# Nanobody substitutions against an ArsR family regulator

The target is an ArsR family transcriptional regulator from Thermotoga.

Target sequence: MMNPTRLRILLLLSKKDMCVGKIAEILRMDQSAVSAQLKVLRHLNLVKAKRHGRYMRYKLNNKHVRNILREGFKYVLKTSQ

Starting nanobody, numbered sequentially along the chain: EVQLQASGGGLVQAGGSLRLSCAASGSSFVVLIWAWYRQSPGKERELVAKSLNEVTYYADSVKGRFTISNDAAKNTVDLQMNSLKPEDTAVYYCNALIIGGGGSGNPIYNVWGQGTQVTVSS

The two are predicted to dock like this:
């Protein structure tokens, strides 16, 4: 089940690849809480992690995930005020 | 606190063009949705255009004439207005749906820019 925090993480990653620290900073959450959410998203194949030096940067898993989100964005923009 | 600064308004003859710009400043934030609204005297504020990433939406009255574009690296949004008509005369407002930025306890919120006057003479 997708909760608001996981959706917010996906929205951030649709804009830019990020490490846990940056996501936590933007969402005003503890890094451990963000890491737990990212673990779930990774298990669901919605995000993946890539090594960037000593840090892990997260991104949307593939172009299919991006396309699904894009269709949702079209719906949201069409129906929202 | 995130702040929006709009610019680019002015007076132009019908058939002309104007480009509006809006920049967001602050720390540790992301703009989720950019929007342009306008308000004519005596009328309610109305949506002109929205963007979320590369996806856009336009009011019917401006489709084909106006183009919204954003630059995520600069945290800016533009509205290119072509084939302007007297009916486009209004105060134009940029709006951003923000995630982050330390505004309130709410992680997602709207921020409004100051209006910029666009006047299209016949």
């Amino acid at each position: 089940m997708m909760n608001p925090t996981r959706l917010r993480i996906l929205l951030l990653l649709s804009k830019k690849d990020m490490c846990v620290g940056k996501i936590a900073e933007i969402l005003r959450m503890d890094q451990s809480a963000v890491s737990a959410q990212l673990k779930v998203l990774r298990h669901l194949n919605l995000v993946k992690a890539k090594r960037h030096g000593r840090y892990m940067r997260y991104k949307l898993n593939n172009k299919h995930v991006r396309n699904i989100l894009r269709e949702g964005f079209k719906y949201v923009l069409k129906t929202s005020q | 606190e995130v702040q929006l600064q709009a610019s680019g308004g002015g007076l132009v003859q019908a058939g002309g063009s104007l480009r509006l710009s809006c920049a967001a400043s602050g720390s540790s934030f992301v703009v989720l949705i950019w929007a342009w609204y306008r308000q004519s005297p005596g009328k309610e504020r109305e949506l002109v255009a929205k963007s979320l990433n590369e996806v856009t939406y336009y009011a019917d009255s401006v489709k084909g004439r106006f183009t919204i574009s954003n630059d995520a690296a600069k945290n800016t949004v533009d509205l290119q207005m072509n084939s302007l008509k007297p009916e486009d005369t209004a105060v134009y407002y940029c709006n951003a749906l923000i995630i982050g930025g330390g505004g309130s306890g709410n992680p997602i919120y709207n921020v409004w820019g100051q209006g910029t006057q666009v006047t299209v003479s016949s």

All structures and binding effects here are computed, not measured, and may be mistaken.

## Variant 1: F29W, T56I, P107V

Binder F29 has no stable target contact, while T56 grazes target L77 and P107 grazes target R8. Predicted affinity falls, so the starting design stays. The variant cannot be placed reliably on the target, leaving the cause open.

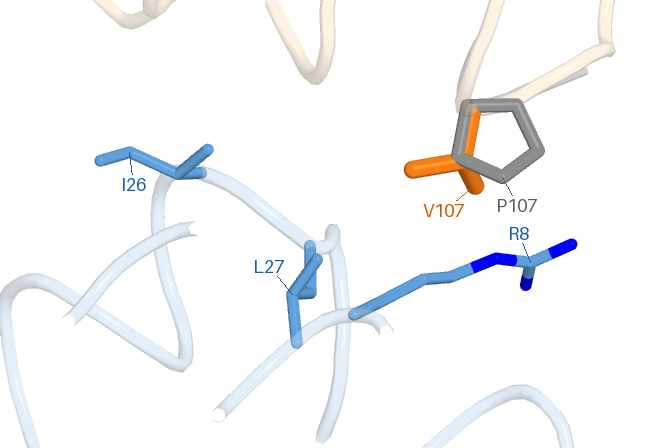
P107V overlaid on the earlier pose near target R8, I26 and L27, with the old side chain gray, the new orange and target residues blue. Only one of the repeated predictions is pictured each time, with dashes for its possible hydrogen bonds; the text follows the consensus of the predictions, so the two can differ.

## Variant 2: N53I, Y57L

In CDR2, N53 hydrogen-bonds to target S14 and K15, and Y57 rests against target K78. The pair is predicted to bind much worse and is dropped. No dependable pose emerges; isoleucine's inability to form side-chain hydrogen bonds may contribute.

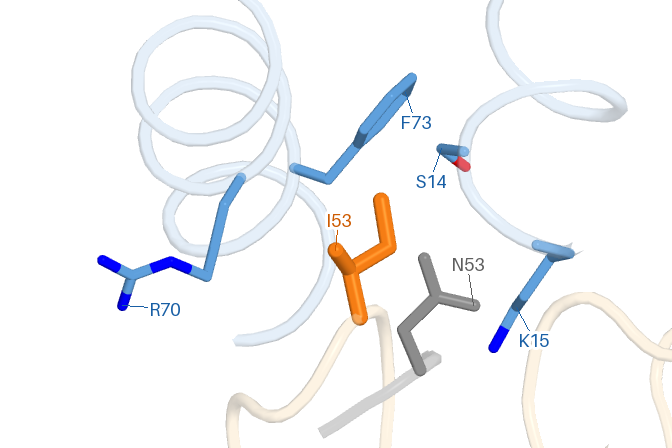
N53I beside target S14, K15, R70 and F73.

## Variant 3: P107L

P107 in CDR3 only brushes target R8. With leucine, predicted affinity rises, giving the best design so far. L107 lies against target R8, L27 and R28, and binder N53 picks up target F73. Leucine probably reaches nonpolar surface, including the arginine stems, that proline cannot.

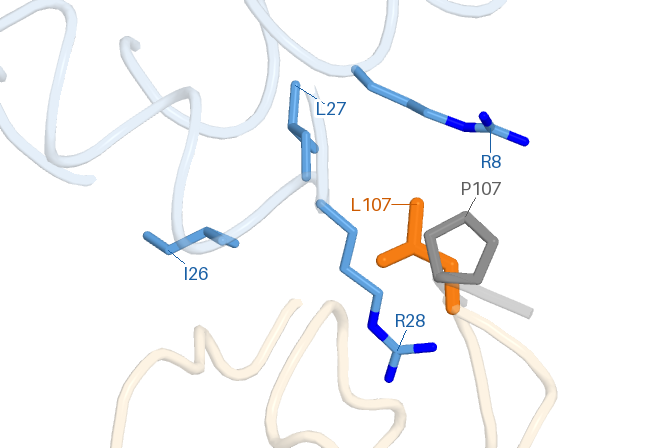
P107L with target R8, I26, L27 and R28.

## Variant 4: G102S, G105N

Both CDR3 glycines skim target R28. Replacing them brings a predicted gain, and both substitutions are kept. S102 remains peripheral, but binder N105 and G101 make backbone hydrogen bonds to that arginine. Having fewer glycines may steady the loop.

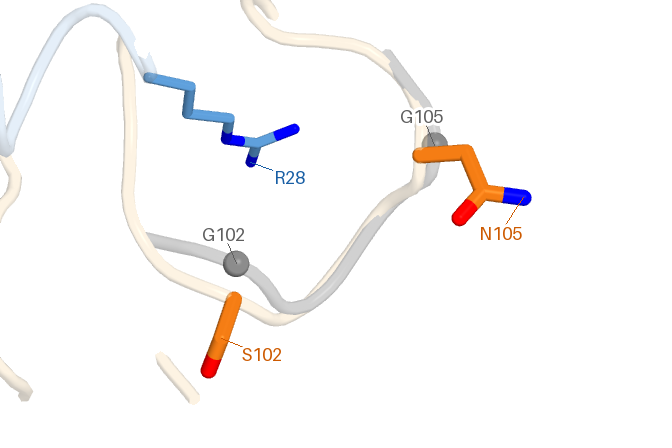
G105N and G102S near target R28.

## Variant 5: N106E

Binder N106 makes only glancing contact with target R28. Predicted affinity is essentially unchanged, and asparagine stays. The glutamate is equally marginal, forming no salt bridge despite its complementary charge.

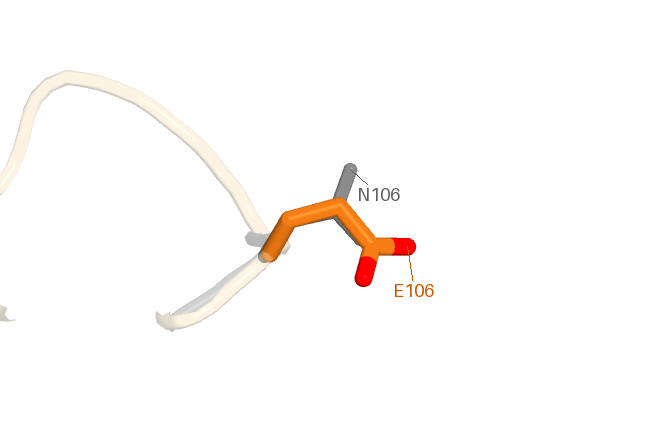
N106E, with no target residue close enough to draw.

## Variant 6: S28N, N53H, L107W

Binder S28 hydrogen-bonds to target E25, and N53 to target S14 and K15; L107 covers target R8, L27 and R28. The predicted loss is large. With no trustworthy pose, crowding by the larger side chains is only a guess.

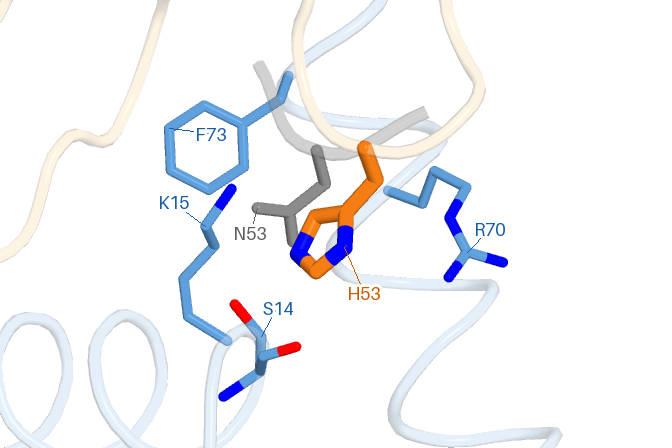
N53H among target S14, K15, R70 and F73.

## Variant 7: L107P

This reversion removes the leucine lying against target R8, L27 and R28. Predicted affinity decreases sharply. Proline merely grazes target R8, binder G100 and G101 lose backbone hydrogen bonds to target R28 although S102 gains one, and N53 leaves target F73. Leucine seems to position the loop as well as supply packing.

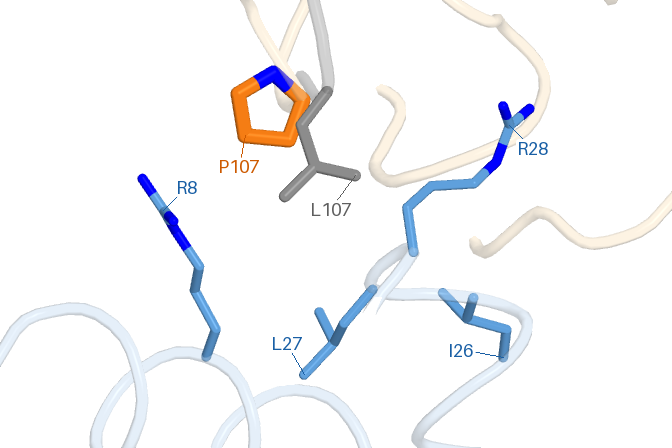
L107P facing target R8, I26, L27 and R28.

## Variant 8: V30Q, L32F, N105Q

Binder V30 sits against target L12 and K15, while L32 and N105 make backbone hydrogen bonds to target K15 and R28, respectively. This variant is predicted to bind far worse. Its placement is uncertain, though polar glutamine may suit valine's nonpolar contact poorly.

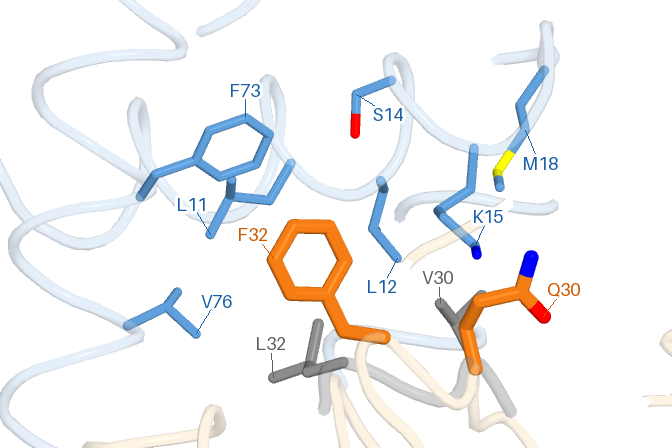
L32F and V30Q with target L11, L12, S14, K15, M18, F73 and V76.

## Variant 9: V55A, G100A, L107W

Binder V55 nestles among target R70, F73, K74 and L77. G100's backbone bonds to target R28, and L107 contacts target R8, L27 and R28. Predicted affinity falls steeply, with no reliable pose. Tryptophan, shared with variant 6, is a suspect, but either alanine could also be responsible.

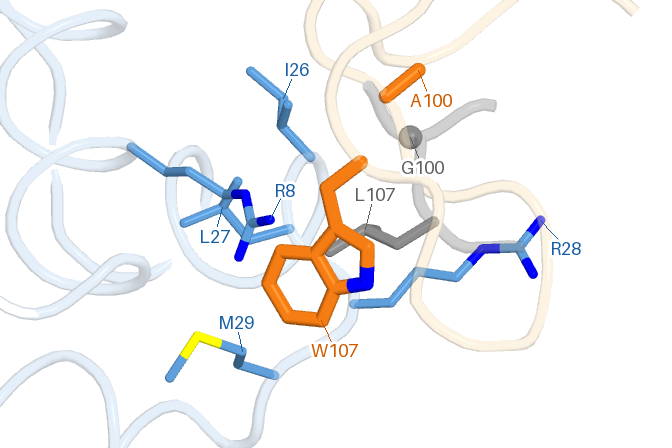
L107W and G100A near target R8, I26, L27, R28 and M29.

## Variant 10: V31E, S51M

In CDR1, V31's backbone hydrogen-bonds to target K15; in CDR2, S51 brushes target L77. A large predicted loss follows. Yet E31 keeps that bond and adds a salt bridge to the same lysine, M51 stays marginal, and binder L32 gains target L11. These contacts do not explain the result.

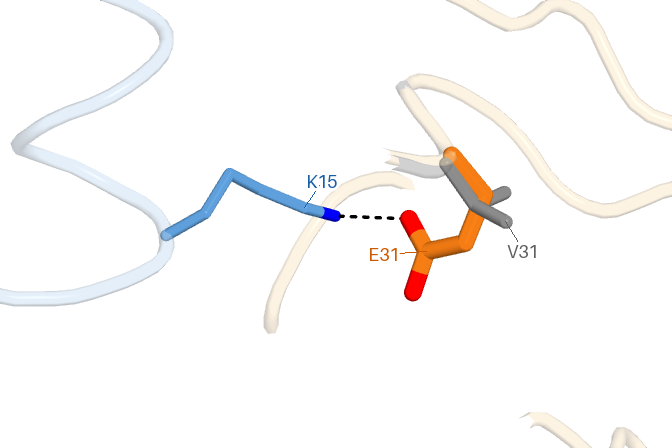
V31E beside target K15.

## Variant 11: L52D, I99V, L107F

Binder L52 contacts target F73 and L77, I99 meets target R8, I26 and L27, and L107 covers target R8, L27 and R28. Predicted affinity decreases greatly, and the pose is unresolved. Burying aspartate against hydrophobic residues is a plausible cost, though it is not tested alone.

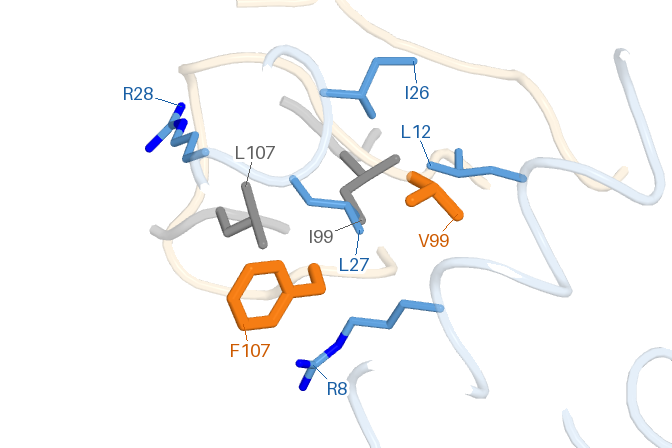
I99V and L107F with target R8, L12, I26, L27 and R28.

## Variant 12: V55F, Y57L, N106L

Binder V55 touches target R70, F73, K74 and L77. Y57 now only skims target L77 and Q81, as N106 does target R28. The combination is predicted to bind much worse.

L57 packs against target L77 and K78, L106's backbone bonds to target R28, and binder L32 reaches target L11. However, F55 loses target L77 and N53 loses target F73, suggesting that phenylalanine is too bulky here.

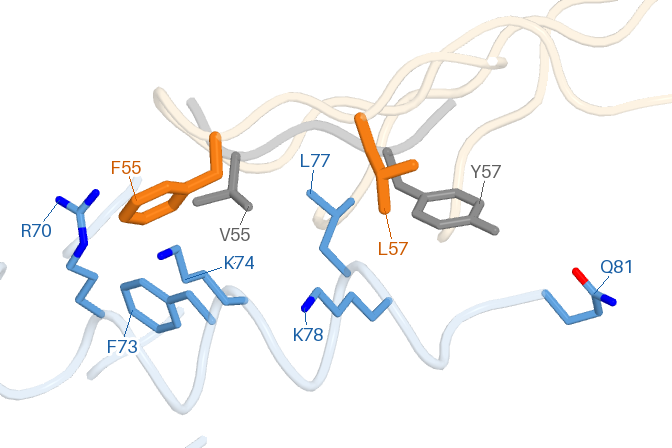
V55F and Y57L along target R70, F73, K74, L77, K78 and Q81.

## Variant 13: K50R, L107F

Binder K50 leans on target L77 and hydrogen-bonds to target S80; L107 rests on target R8, L27 and R28. Predicted affinity falls a long way, and no convincing pose remains. Charge and hydrophobicity are broadly preserved, so shape at either site may matter.

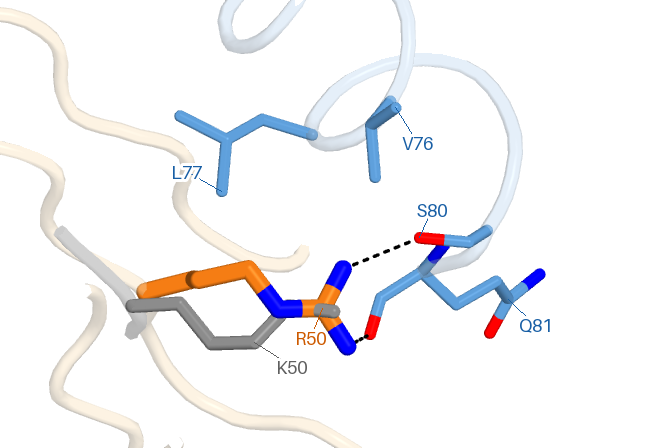
K50R near target V76, L77, S80 and Q81.

## Variant 14: G100D, S102N

Binder G100 makes a backbone hydrogen bond to target R28, which S102 only brushes. The result is a heavy predicted loss, leaving variant 4 the best design so far. The pose is uncertain, but as G100A also accompanies a loss, the loop may need glycine's conformational freedom here.

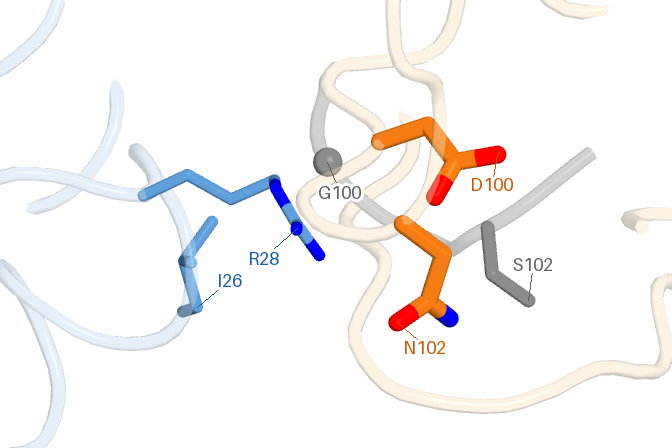
G100D and S102N beside target I26 and R28.

## Variant 15: L32Y, Y57L

Binder L32 bonds through its backbone to target K15, and Y57 grazes target L77 and Q81. This pair is predicted to bind better and is carried forward.

Y32 keeps the bond and adds packing against target L11, L57 settles on target L77, and binder L52 gains target V76. Binder I99 trades target R8, I26 and L27 for L11. Better hydrophobic coverage of the helices is the likely reason, though neither substitution is isolated.

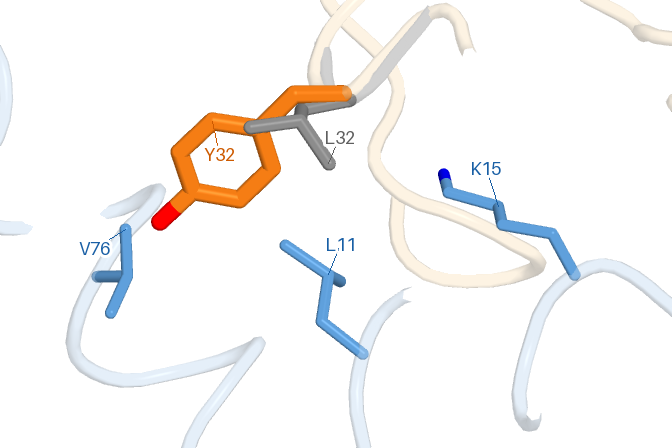
L32Y with target L11, K15 and V76.

## Variant 16: E54D, L97I, N105Y

Binder E54 packs against and salt-bridges to target R70, L97 has no lasting target contact, and N105's backbone bonds to target R28. Predicted affinity increases, and all three are kept. The new residues repeat the old contact pattern, leaving the gain unexplained.

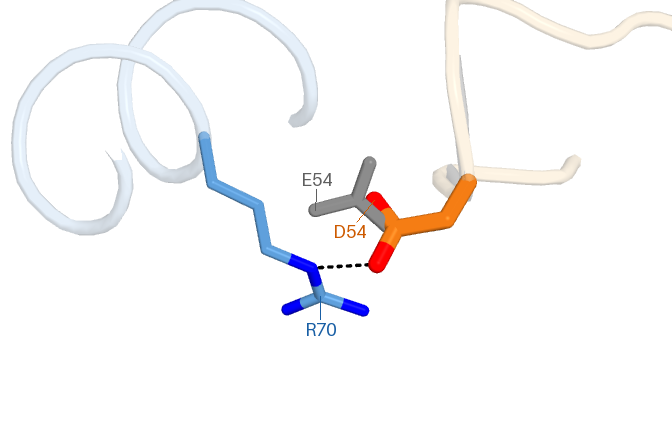
E54D beside target R70.

## Variant 17: I99V, Y105H

Binder I99 now lies against target L11 and L12, while Y105's backbone bonds to target R28. Predicted affinity holds about level, and neither substitution is adopted. V99 only skims target L11, L12, I26 and L27. H105 retains the bond, which apparently tolerates different side chains.

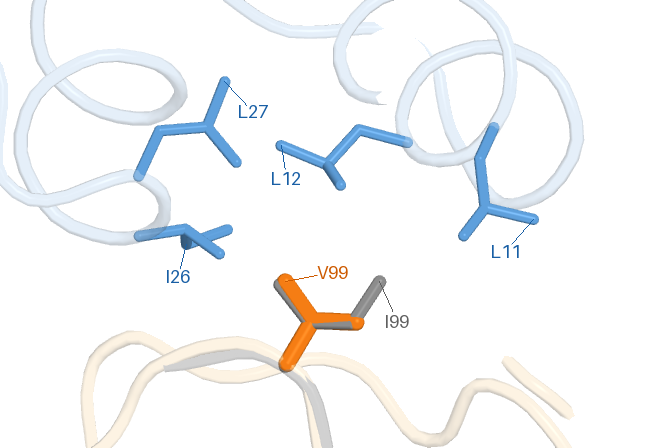
I99V among target L11, L12, I26 and L27.

## Variant 18: I99V, Y109S

Binder I99 contacts target L11 and L12, and Y109 lightly touches target R28. Together the substitutions bring a predicted loss. V99 again loosens its packing, and S109 has no stable contact. Comparison with variant 17 points tentatively to Y109S, perhaps because tyrosine supports CDR3.

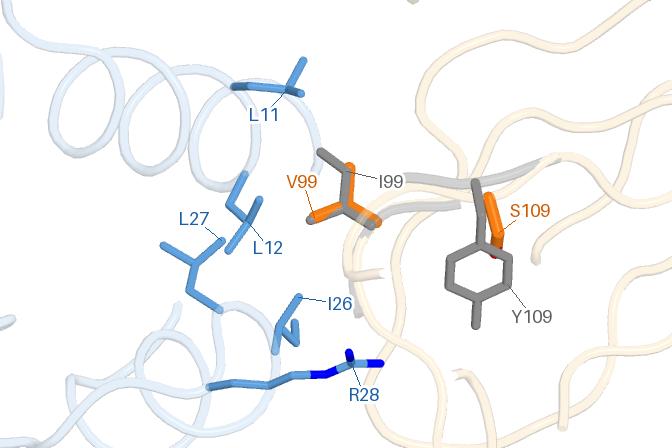
I99V and Y109S with target L11, L12, I26, L27 and R28.

## Variant 19: I33W, S51L, I108Q

Binder I33 rests on target L77, which S51 brushes, and I108 grazes target R8. Predicted affinity scarcely moves, so none is retained. W33 spans target V76, L77 and S80, while L51 stays marginal. Q108 hydrogen-bonds to target R8, and binder K50 to target L77's backbone. Binder I99 loses target L11 and L12, possibly offsetting those additions.

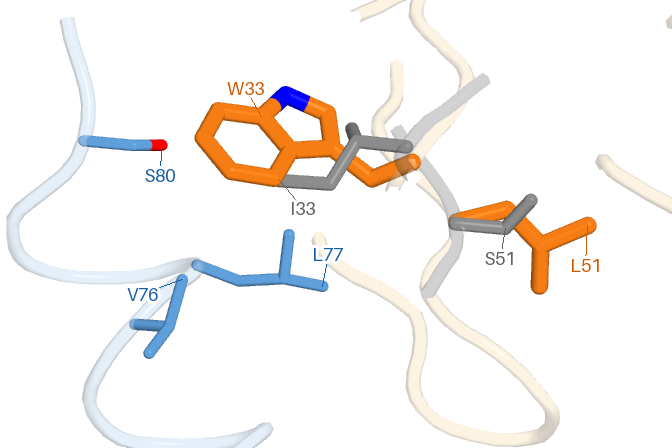
I33W and S51L near target V76, L77 and S80.

## Final design

Variant 16 is the best overall and is predicted to bind far better than the start. It carries L32Y, E54D, Y57L, L97I, G102S, G105Y and P107L. In its confidently modelled complex, binder L57 rests against target Q81.

Final sequence: EVQLQASGGGLVQAGGSLRLSCAASGSSFVVYIWAWYRQSPGKERELVAKSLNDVTLYADSVKGRFTISNDAAKNTVDLQMNSLKPEDTAVYYCNAIIIGGSGSYNLIYNVWGQGTQVTVSS

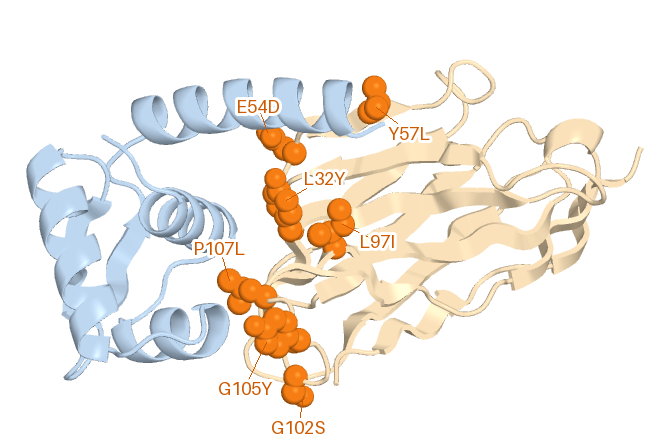
The final complex, with the target pale blue, the binder pale orange and side chains that differ from the start as orange spheres.

## What this target wants

The predictions favor well-fitted hydrophobic side chains. The clearest case is binder L107, against target R8, L27 and R28. Binder V30, Y32 and I99 cover target L11 and L12, while binder I33, L52 and V55 cover the helix around target F73 and L77.

Around these patches, they favor polar partners: binder S28 for target E25, K50 for target S80, N53 for target S14 and K15, and an acidic residue at 54 for target R70. The CDR1 and CDR3 backbones bond to target K15 and R28, respectively, so loop shape probably matters too.

They disfavor proline at binder position 107. Less certainly, because these substitutions come in combinations, they disfavor aromatics at 55 or 107, aspartate at 52, and replacing K50, N53 or G100. An added salt bridge or broader packing does not by itself ensure a predicted gain.